Shaping a minibinder against the UPF0102 protein I862_03975

A binder for this site has to cover a hydrophobic patch while accommodating the charged side chains and exposed backbone around it. The target is the UPF0102 protein I862_03975 from Alphaproteobacteria, and the binder is a 74-residue minibinder that meets it with two helices. All structures and binding effects here are computed, and only experiments could confirm them.

Target sequence: MLKSYQYGLRGEELGCEYLRSKGYKILSIRFKTAYGEIDIIACHEDTIIFTEVKARTKLKHYEVLSNKQIKRISQAANYYLAENSINDKDIRFDFILLEGNKVVSHIENAWEYAE

Starting binder: SEARREAKRLRKKLKQYQKEQAAIKAFLAKEEKKLKDDDDDDVKDMIEFLRMLLPRKRKRIAEIRAELEEVMAQ

Structure prediction before any mutation:
Amino acid sequence: MLKSYQYGLRGEELGCEYLRSKGYKILSIRFKTAYGEIDIIACHEDTIIFTEVKARTKLKHYEVLSNKQIKRISQAANYYLAENSINDKDIRFDFILLEGNKVVSHIENAWEYAE
Amino acid sequence: SEARREAKRLRKKLKQYQKEQAAIKAFLAKEEKKLKDDDDDDVKDMIEFLRMLLPRKRKRIAEIRAELEEVMAQ
């Protein structure tokens, strides 16, 4: 029997499947810190990619890319890098947009690190 | 050779950012065309989101160009 549960988790799984199909290595999913949560952390060509995944119908919530949210995601990314002793790789912040059950857009470098 | 390697790295980075900018612009144009046929709130939200990304990308491209120019002057 196919498991057809409703997905907060399935959005991130779809994002991971997409990224793997593009040659990315998935390092972590739903990485939680005191500063915030990062949906997907991946590696591609020696770059660490911190990825936010959102359904198209949730974009009216500007907090996804507000200055406050970008700073919290940046702090969480720093925590991940420090915890894993990563100091010699480039970083990137990507956005994956879902519509229904598929990735409809992958925006690379969607935002920049912010203090 | 050090300056040459850095310039090569920056040119590659610049090309990637320009490609990303072009993709955002194409996606934005596609969404804007939808508004001519359908007054959809989800389309309006997407347009606003994409329009927020473009100034950030434009600024970053300008910064990379300035850095490349500085390296090439060495």

Every substitution is in the binder. Each step starts from the best design so far and is compared with it, and its substitutions are carried forward only if the prediction improves.

Binder E31 forms a salt bridge with target R56, and binder K57 hydrogen-bonds to the backbone of target E108 and N109. Hypothetically, would E31D with K57Q leave the binder worse at holding its target, or better? Far worse, in the prediction, with no reliable bound arrangement. Both side chains become shorter and may no longer reach their partners.

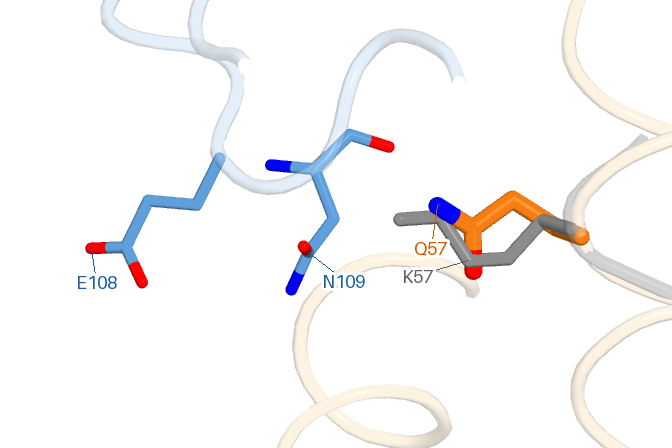
K57Q overlaid on the earlier pose near target E108 and N109, with the old side chain gray, the new one orange and target residues blue. Throughout, dashed lines are the polar contacts of just the one model drawn; the text counts only contacts that most of the models share.

Binder F27 rests on target S105, binder L53 on target I107 and A110, and the binder's R56 hydrogen-bonds to the backbone of target L65. On a budget reserved for improved binding, do F27Y, L53M and R56Q together qualify? They do not; predicted binding goes down. The binder's placement becomes uncertain, so contacts cannot identify the cause.

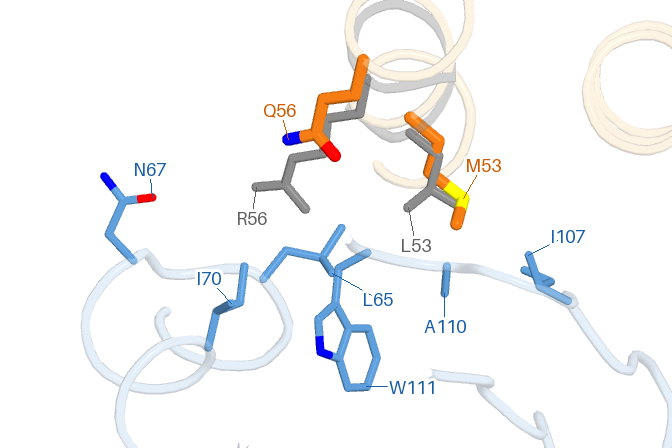
L53M and R56Q near target L65, N67, I107 and A110.

F27H changes the ring lying against target S105, and K57N changes the lysine bonded to the backbone of target E108 and N109. Does this variant bind more tightly than the best design so far? No; predicted binding is far weaker, with no dependable pose. Asparagine, short and neutral, may be a poor stand-in for lysine.

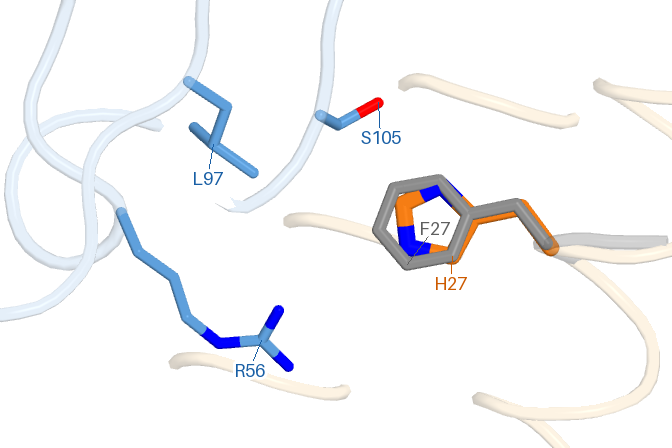
F27H overlaid on the earlier pose near target R56, L97 and S105.

Binder L53 lies against target I107 and A110, while binder R60 forms a salt bridge with target E112. How do L53W and R60H alter recognition of the target? Modelled recognition worsens greatly, and the binder finds no clear position. Tryptophan may crowd the space leucine fills, and histidine, usually neutral, is unlikely to keep the ion pair.

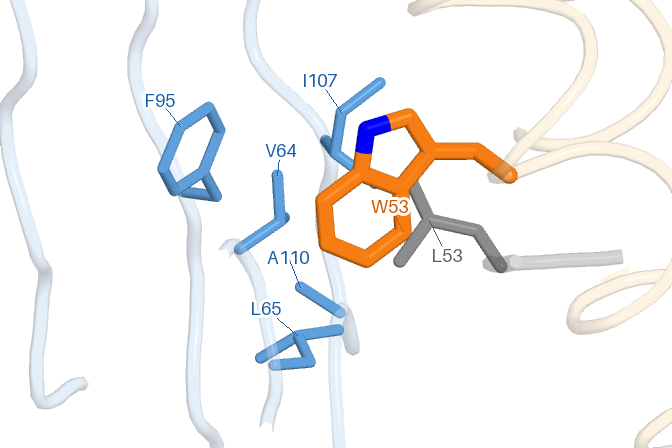
L53W near target L65, F95, I107 and A110.

E31D shortens the partner of target R56, E48I changes a residue with no lasting target contact, and L53S replaces the leucine on target I107 and A110. What consequence do they have for binding? It is predicted to become far weaker, and the complex is poorly defined. A small polar serine could leave hydrophobic surface uncovered, though the other substitutions may contribute.

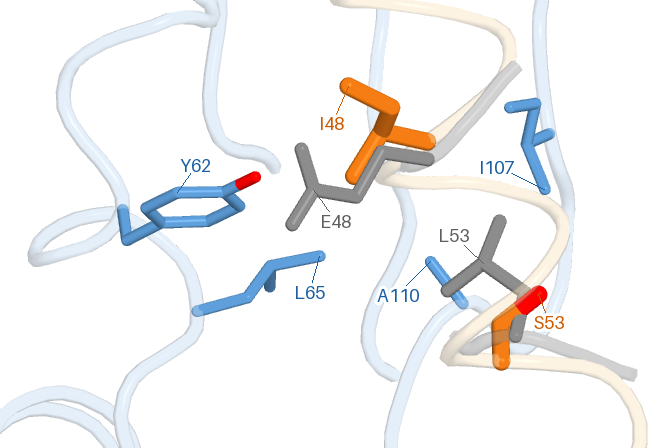
L53S and E48I overlaid on the earlier pose, with target Y62, L65, I107 and A110.

Binder Y17 touches target N109 and hydrogen-bonds to target E112. Binder F49 sits among target L59, L65, F95 and I107, and binder L50 grazes that isoleucine. Would a binder carrying Y17A, F49H and L50R be worse at engaging the target, or better? Far worse by prediction, with no trustworthy pose. Putting polar and charged groups against the hydrophobic patch is a likely cost.

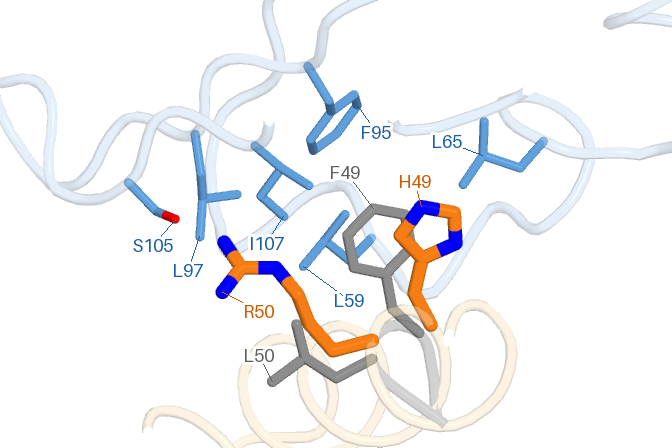
F49H and L50R overlaid on the earlier pose near target L59, L65, F95 and I107.

Binder Q16 hydrogen-bonds to target E108, and binder D42 leans on target T57. If only improvements are worth making, does Q16K with D42K qualify? It does not; computed binding falls. Binder K42 still touches target T57, and binder K16 forms a salt bridge with target E108 but also approaches target R92. Repulsion from that arginine may offset the new attraction.

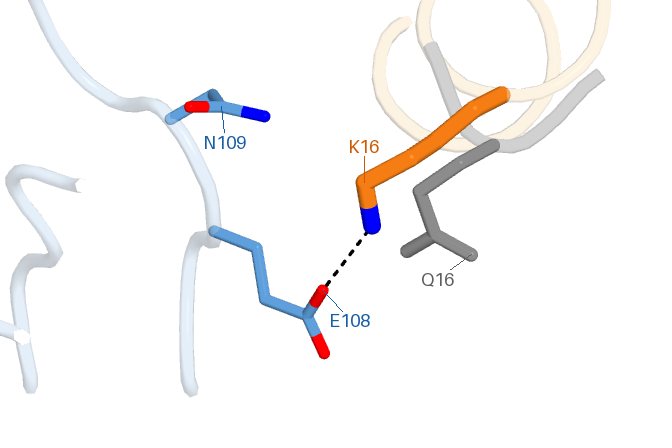
Q16K beside target E108 and N109.

Binder Y17 contacts target N109 and E112, while binder E20 hydrogen-bonds to target N109 and lies against the similarly charged target E108. Does the variant with Y17R and E20A bind more tightly? Yes, it is predicted to, and both substitutions are carried forward. Binder R17 forms a salt bridge with target E112, and binder A20 only brushes target E108 and N109. Binder K12 and K57 gain salt bridges with target D90 and E112 respectively, though binder L53 loses target I107. A more positive surface probably suits this acidic target loop, but neither substitution is tested alone.

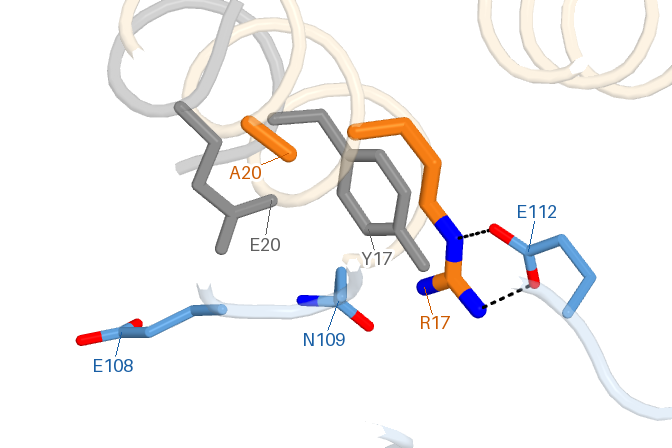
E20A and Y17R with target E108, N109 and E112.

Binder K57 now engages both target E112 and the backbone of target N109, whereas binder E48 has no steady partner. How do E48H and K57H alter recognition? Predicted recognition worsens. Binder H48 stays unengaged, and binder H57 keeps the backbone bond and touches target A110 but lacks the salt bridge. The lost charge may matter more than the contacts binder R17 gains with target N109 and E112.

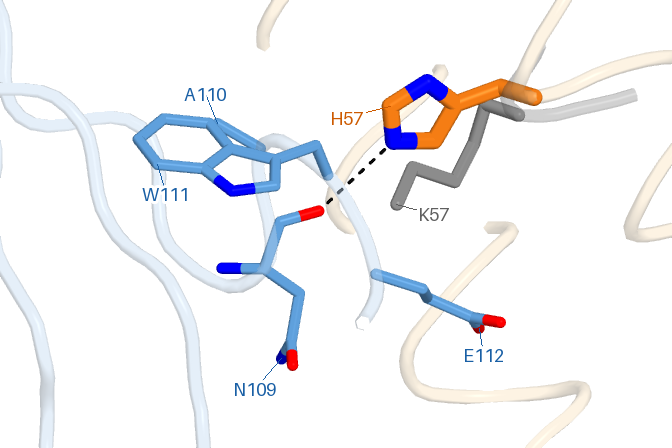
K57H near target N109, A110, W111 and E112.

L50Q replaces the leucine grazing target I107, and K57L replaces the lysine bonded to target N109 and E112. What do they do to binding? It is expected to become far weaker, with no settled arrangement. A leucine side chain offers neither charge nor hydrogen bonds, which may explain part of the loss, and glutamine may disturb hydrophobic packing.

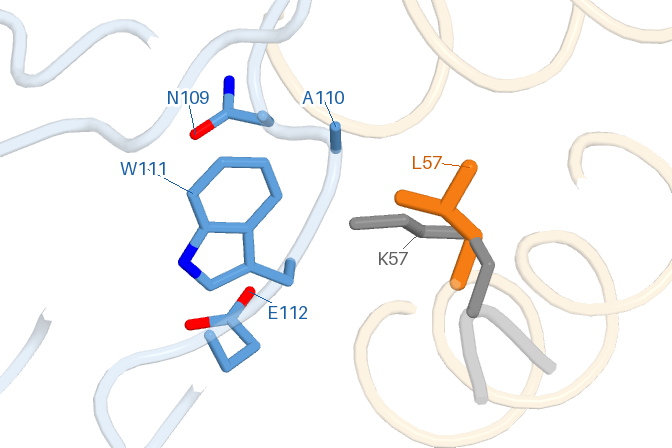
K57L near target N109, A110, W111 and E112.

Binder V43 just reaches target R56, and binder D45 rests against target K60. With V43T and D45A in place, would the binder have a worse hold on the target or a better one? Far better, according to the prediction, and both are kept. The new side chains make only light contact, binder T43 with target R56 and binder A45 with target L59 and V64. Elsewhere, binder A20 and F27 settle onto target N109 and I107, and binder D42 hydrogen-bonds to the backbone of target L59. The salt bridges of binder K12 and R60 are lost, as is the backbone bond of binder R56. A small nonpolar residue at binder position 45 may let the helices seat better, although the local contacts hardly explain so large a gain.

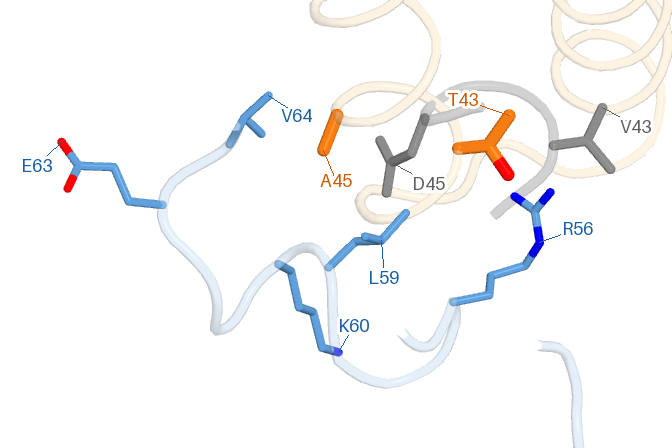
D45A and V43T near target R56, L59, K60 and V64.

Binder I24 covers target I107, and binder F49 now nestles among target V64, L65, F95 and W111. Does I24V with F49Q earn a place in a budget limited to improvements? It does not; predicted binding drops sharply, and the binder cannot be placed reliably. As with histidine earlier, a polar replacement for phenylalanine probably suits this cluster poorly, though trimming the isoleucine may also cost.

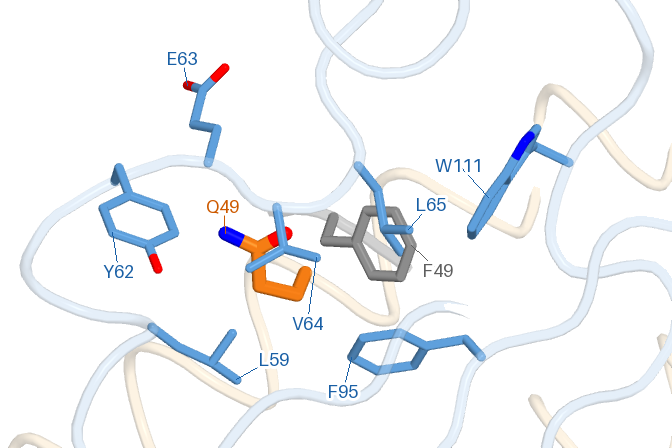
F49Q with target V64, L65, F95 and W111.

Binder K34 sits near the positive charge of target R56, and binder M46 contacts target L59, F95 and L97. Does the variant with K34R and M46I bind more tightly? Yes, modelled binding is tighter, and both substitutions stay. Binder R34 lies against target R56 despite their like charges and forms a salt bridge with target E99. Binder I46 retains target L97, binder T43 gains a hydrogen bond to target R56, and binder D42 loses target K60. Arginine's reach to the acid is a plausible benefit, inseparable here from the isoleucine's effect.

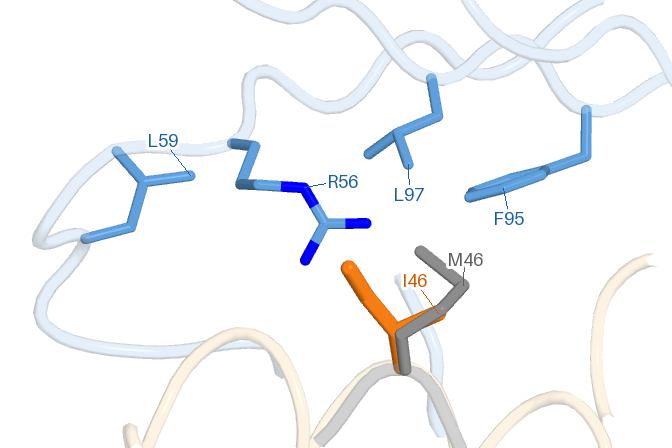
M46I near target R56, L59, F95 and L97.

Binder A20 fits against target N109, and binder E31 still pairs with target R56. How do A20E and E31R alter recognition? Computed recognition worsens greatly, and the binder shifts. Binder E20 hydrogen-bonds to target N109 but again abuts target E108, while binder R31 pairs with target E99. Binder D42 takes over the salt bridge to target R56, but binder R34 and T43 lose their hold on that arginine, and binder F27 leaves target I107. Renewed repulsion and the displaced pairing probably outweigh the new bonds.

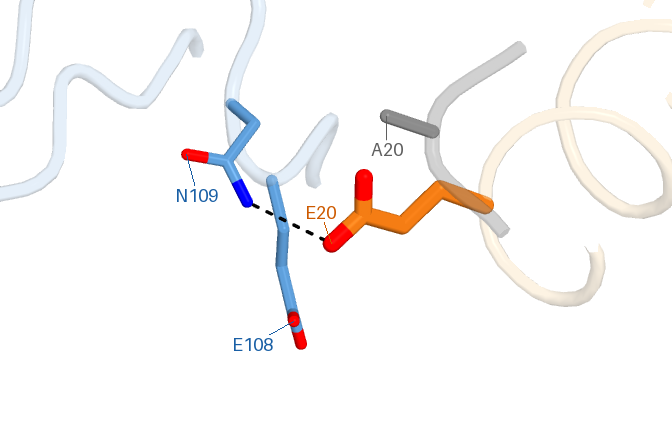
A20E beside target E108 and N109.

Binder F27 spans target L97, S105 and I107, binder D39 is a loop residue without a steady partner, and binder D42 touches target Y62 and bonds to the backbone of target T57. What consequence do F27V, D39G and D42A have for binding? It is predicted to become stronger, and all three are carried forward. Binder V27 keeps target I107, binder G39 remains free, and binder A42 only skims target R56, L59 and K60. These sparser contacts do not explain the gain, though glycine might ease the turn between the helices.

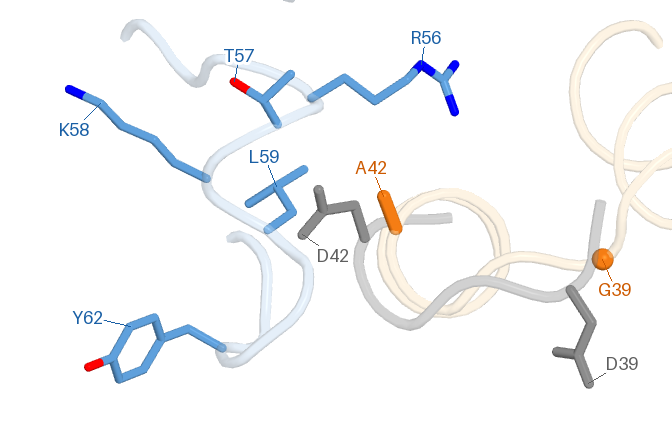
D42A and D39G with target R56, T57, L59 and Y62.

Binder R17 pairs with target E112, and binder A42 lightly touches target R56, L59 and K60. Would R17E with A42E turn this design into a worse partner for the target or a better one? A worse one, in the model. Binder E17 hydrogen-bonds to target N109 but faces the like charge of target E112, a likely penalty. Binder E42 reaches target R56 and the backbone of target T57, and binder M52 gains contacts, but binder K19, I46 and F49 lose target E108, L59 and V64 respectively.

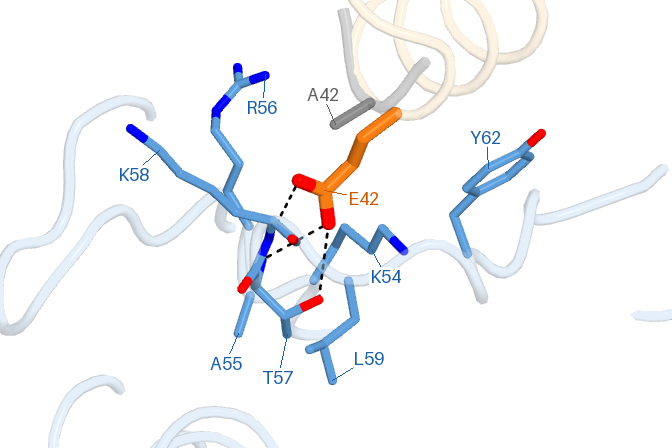
A42E near target R56, T57, L59 and Y62.

Binder K30 grazes target V104 and S105, binder R34 engages target R56 and E99, and binder M52 brushes target L65, N67 and I70. With funds only for stronger binders, do K30M, R34Y and M52D together qualify? They do not; expected binding goes down. Binder Y34 touches target R56 but has no salt bridge, binder M30 and D52 make no lasting contact, and binder F49 loses target V64. The missing ion pair and an acid near hydrophobic residues could both contribute.

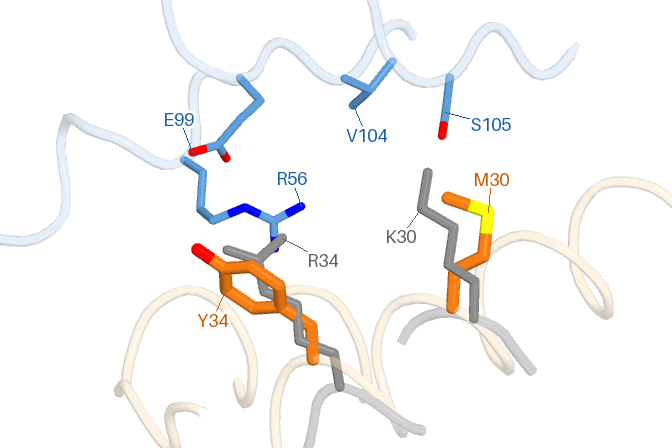
R34Y and K30M near target R56, E99, V104 and S105.

Binder D40, in the loop, scarcely meets target R56, and binder L50 is similarly marginal at target I107. Does the variant with D40F and L50V bind more tightly? No; predicted binding is far weaker. Neither new residue contacts the target steadily, so the interface does not explain the size of the loss. The leucine may support the binder's own packing, or phenylalanine may upset the loop.

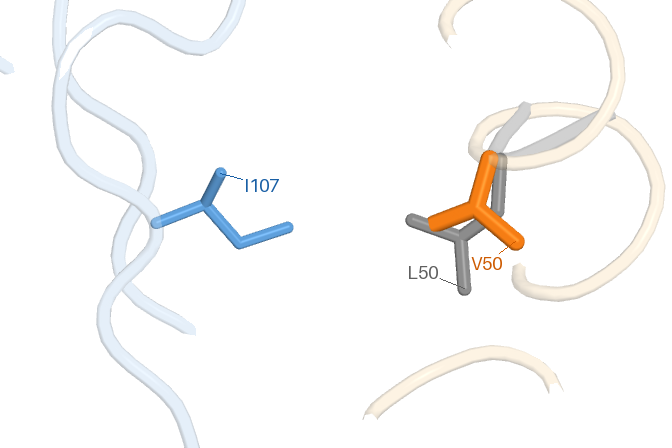
L50V with target I107.

The best design overall comes from the step that introduces F27V, D39G and D42A, and it also carries Y17R, E20A, K34R, V43T, D45A and M46I. It is predicted to bind far better than the starting binder, with a confidently modelled interface.

Final binder: SEARREAKRLRKKLKQRQKAQAAIKAVLAKEEKRLKDDGDDATKAIIEFLRMLLPRKRKRIAEIRAELEEVMAQ

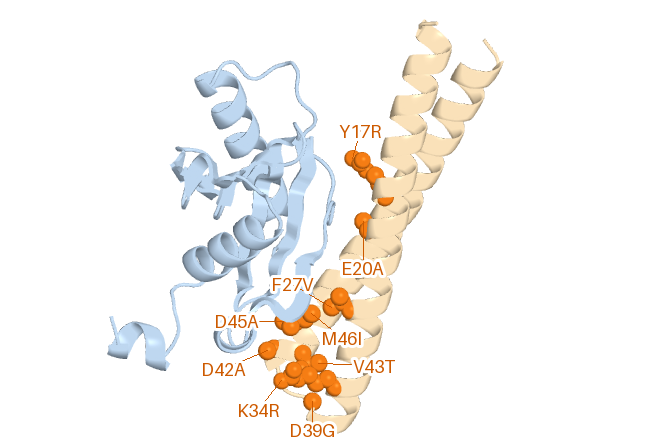
The final complex, with the target pale blue, the binder pale orange and side chains that differ from the start as orange spheres.

The predictions favor a hydrophobic centre, with binder F49 against target V64, L65, F95 and W111. Aliphatic side chains surround it: binder I46 on target L59 and L97, binder I24 and V27 on target I107, and binder L53 on target A110. Binder L50 also seems worth keeping despite its slight contact.

Around that centre, they favor matched charges. Binder R17, K19 and K57 pair with the acids of the target loop containing E108 and E112, and binder K57 also bonds to its backbone. At the other end, binder E31 and T43 hold target R56, while binder R34 reaches target E99. Since substitutions always come in groups, each preference is an inference. On that basis, the predictions favor alanine at binder positions 20, 42 and 45, and disfavor polar replacements in the hydrophobic centre, acids facing the acidic loop, and any shortening or change of charge at binder E31 and K57.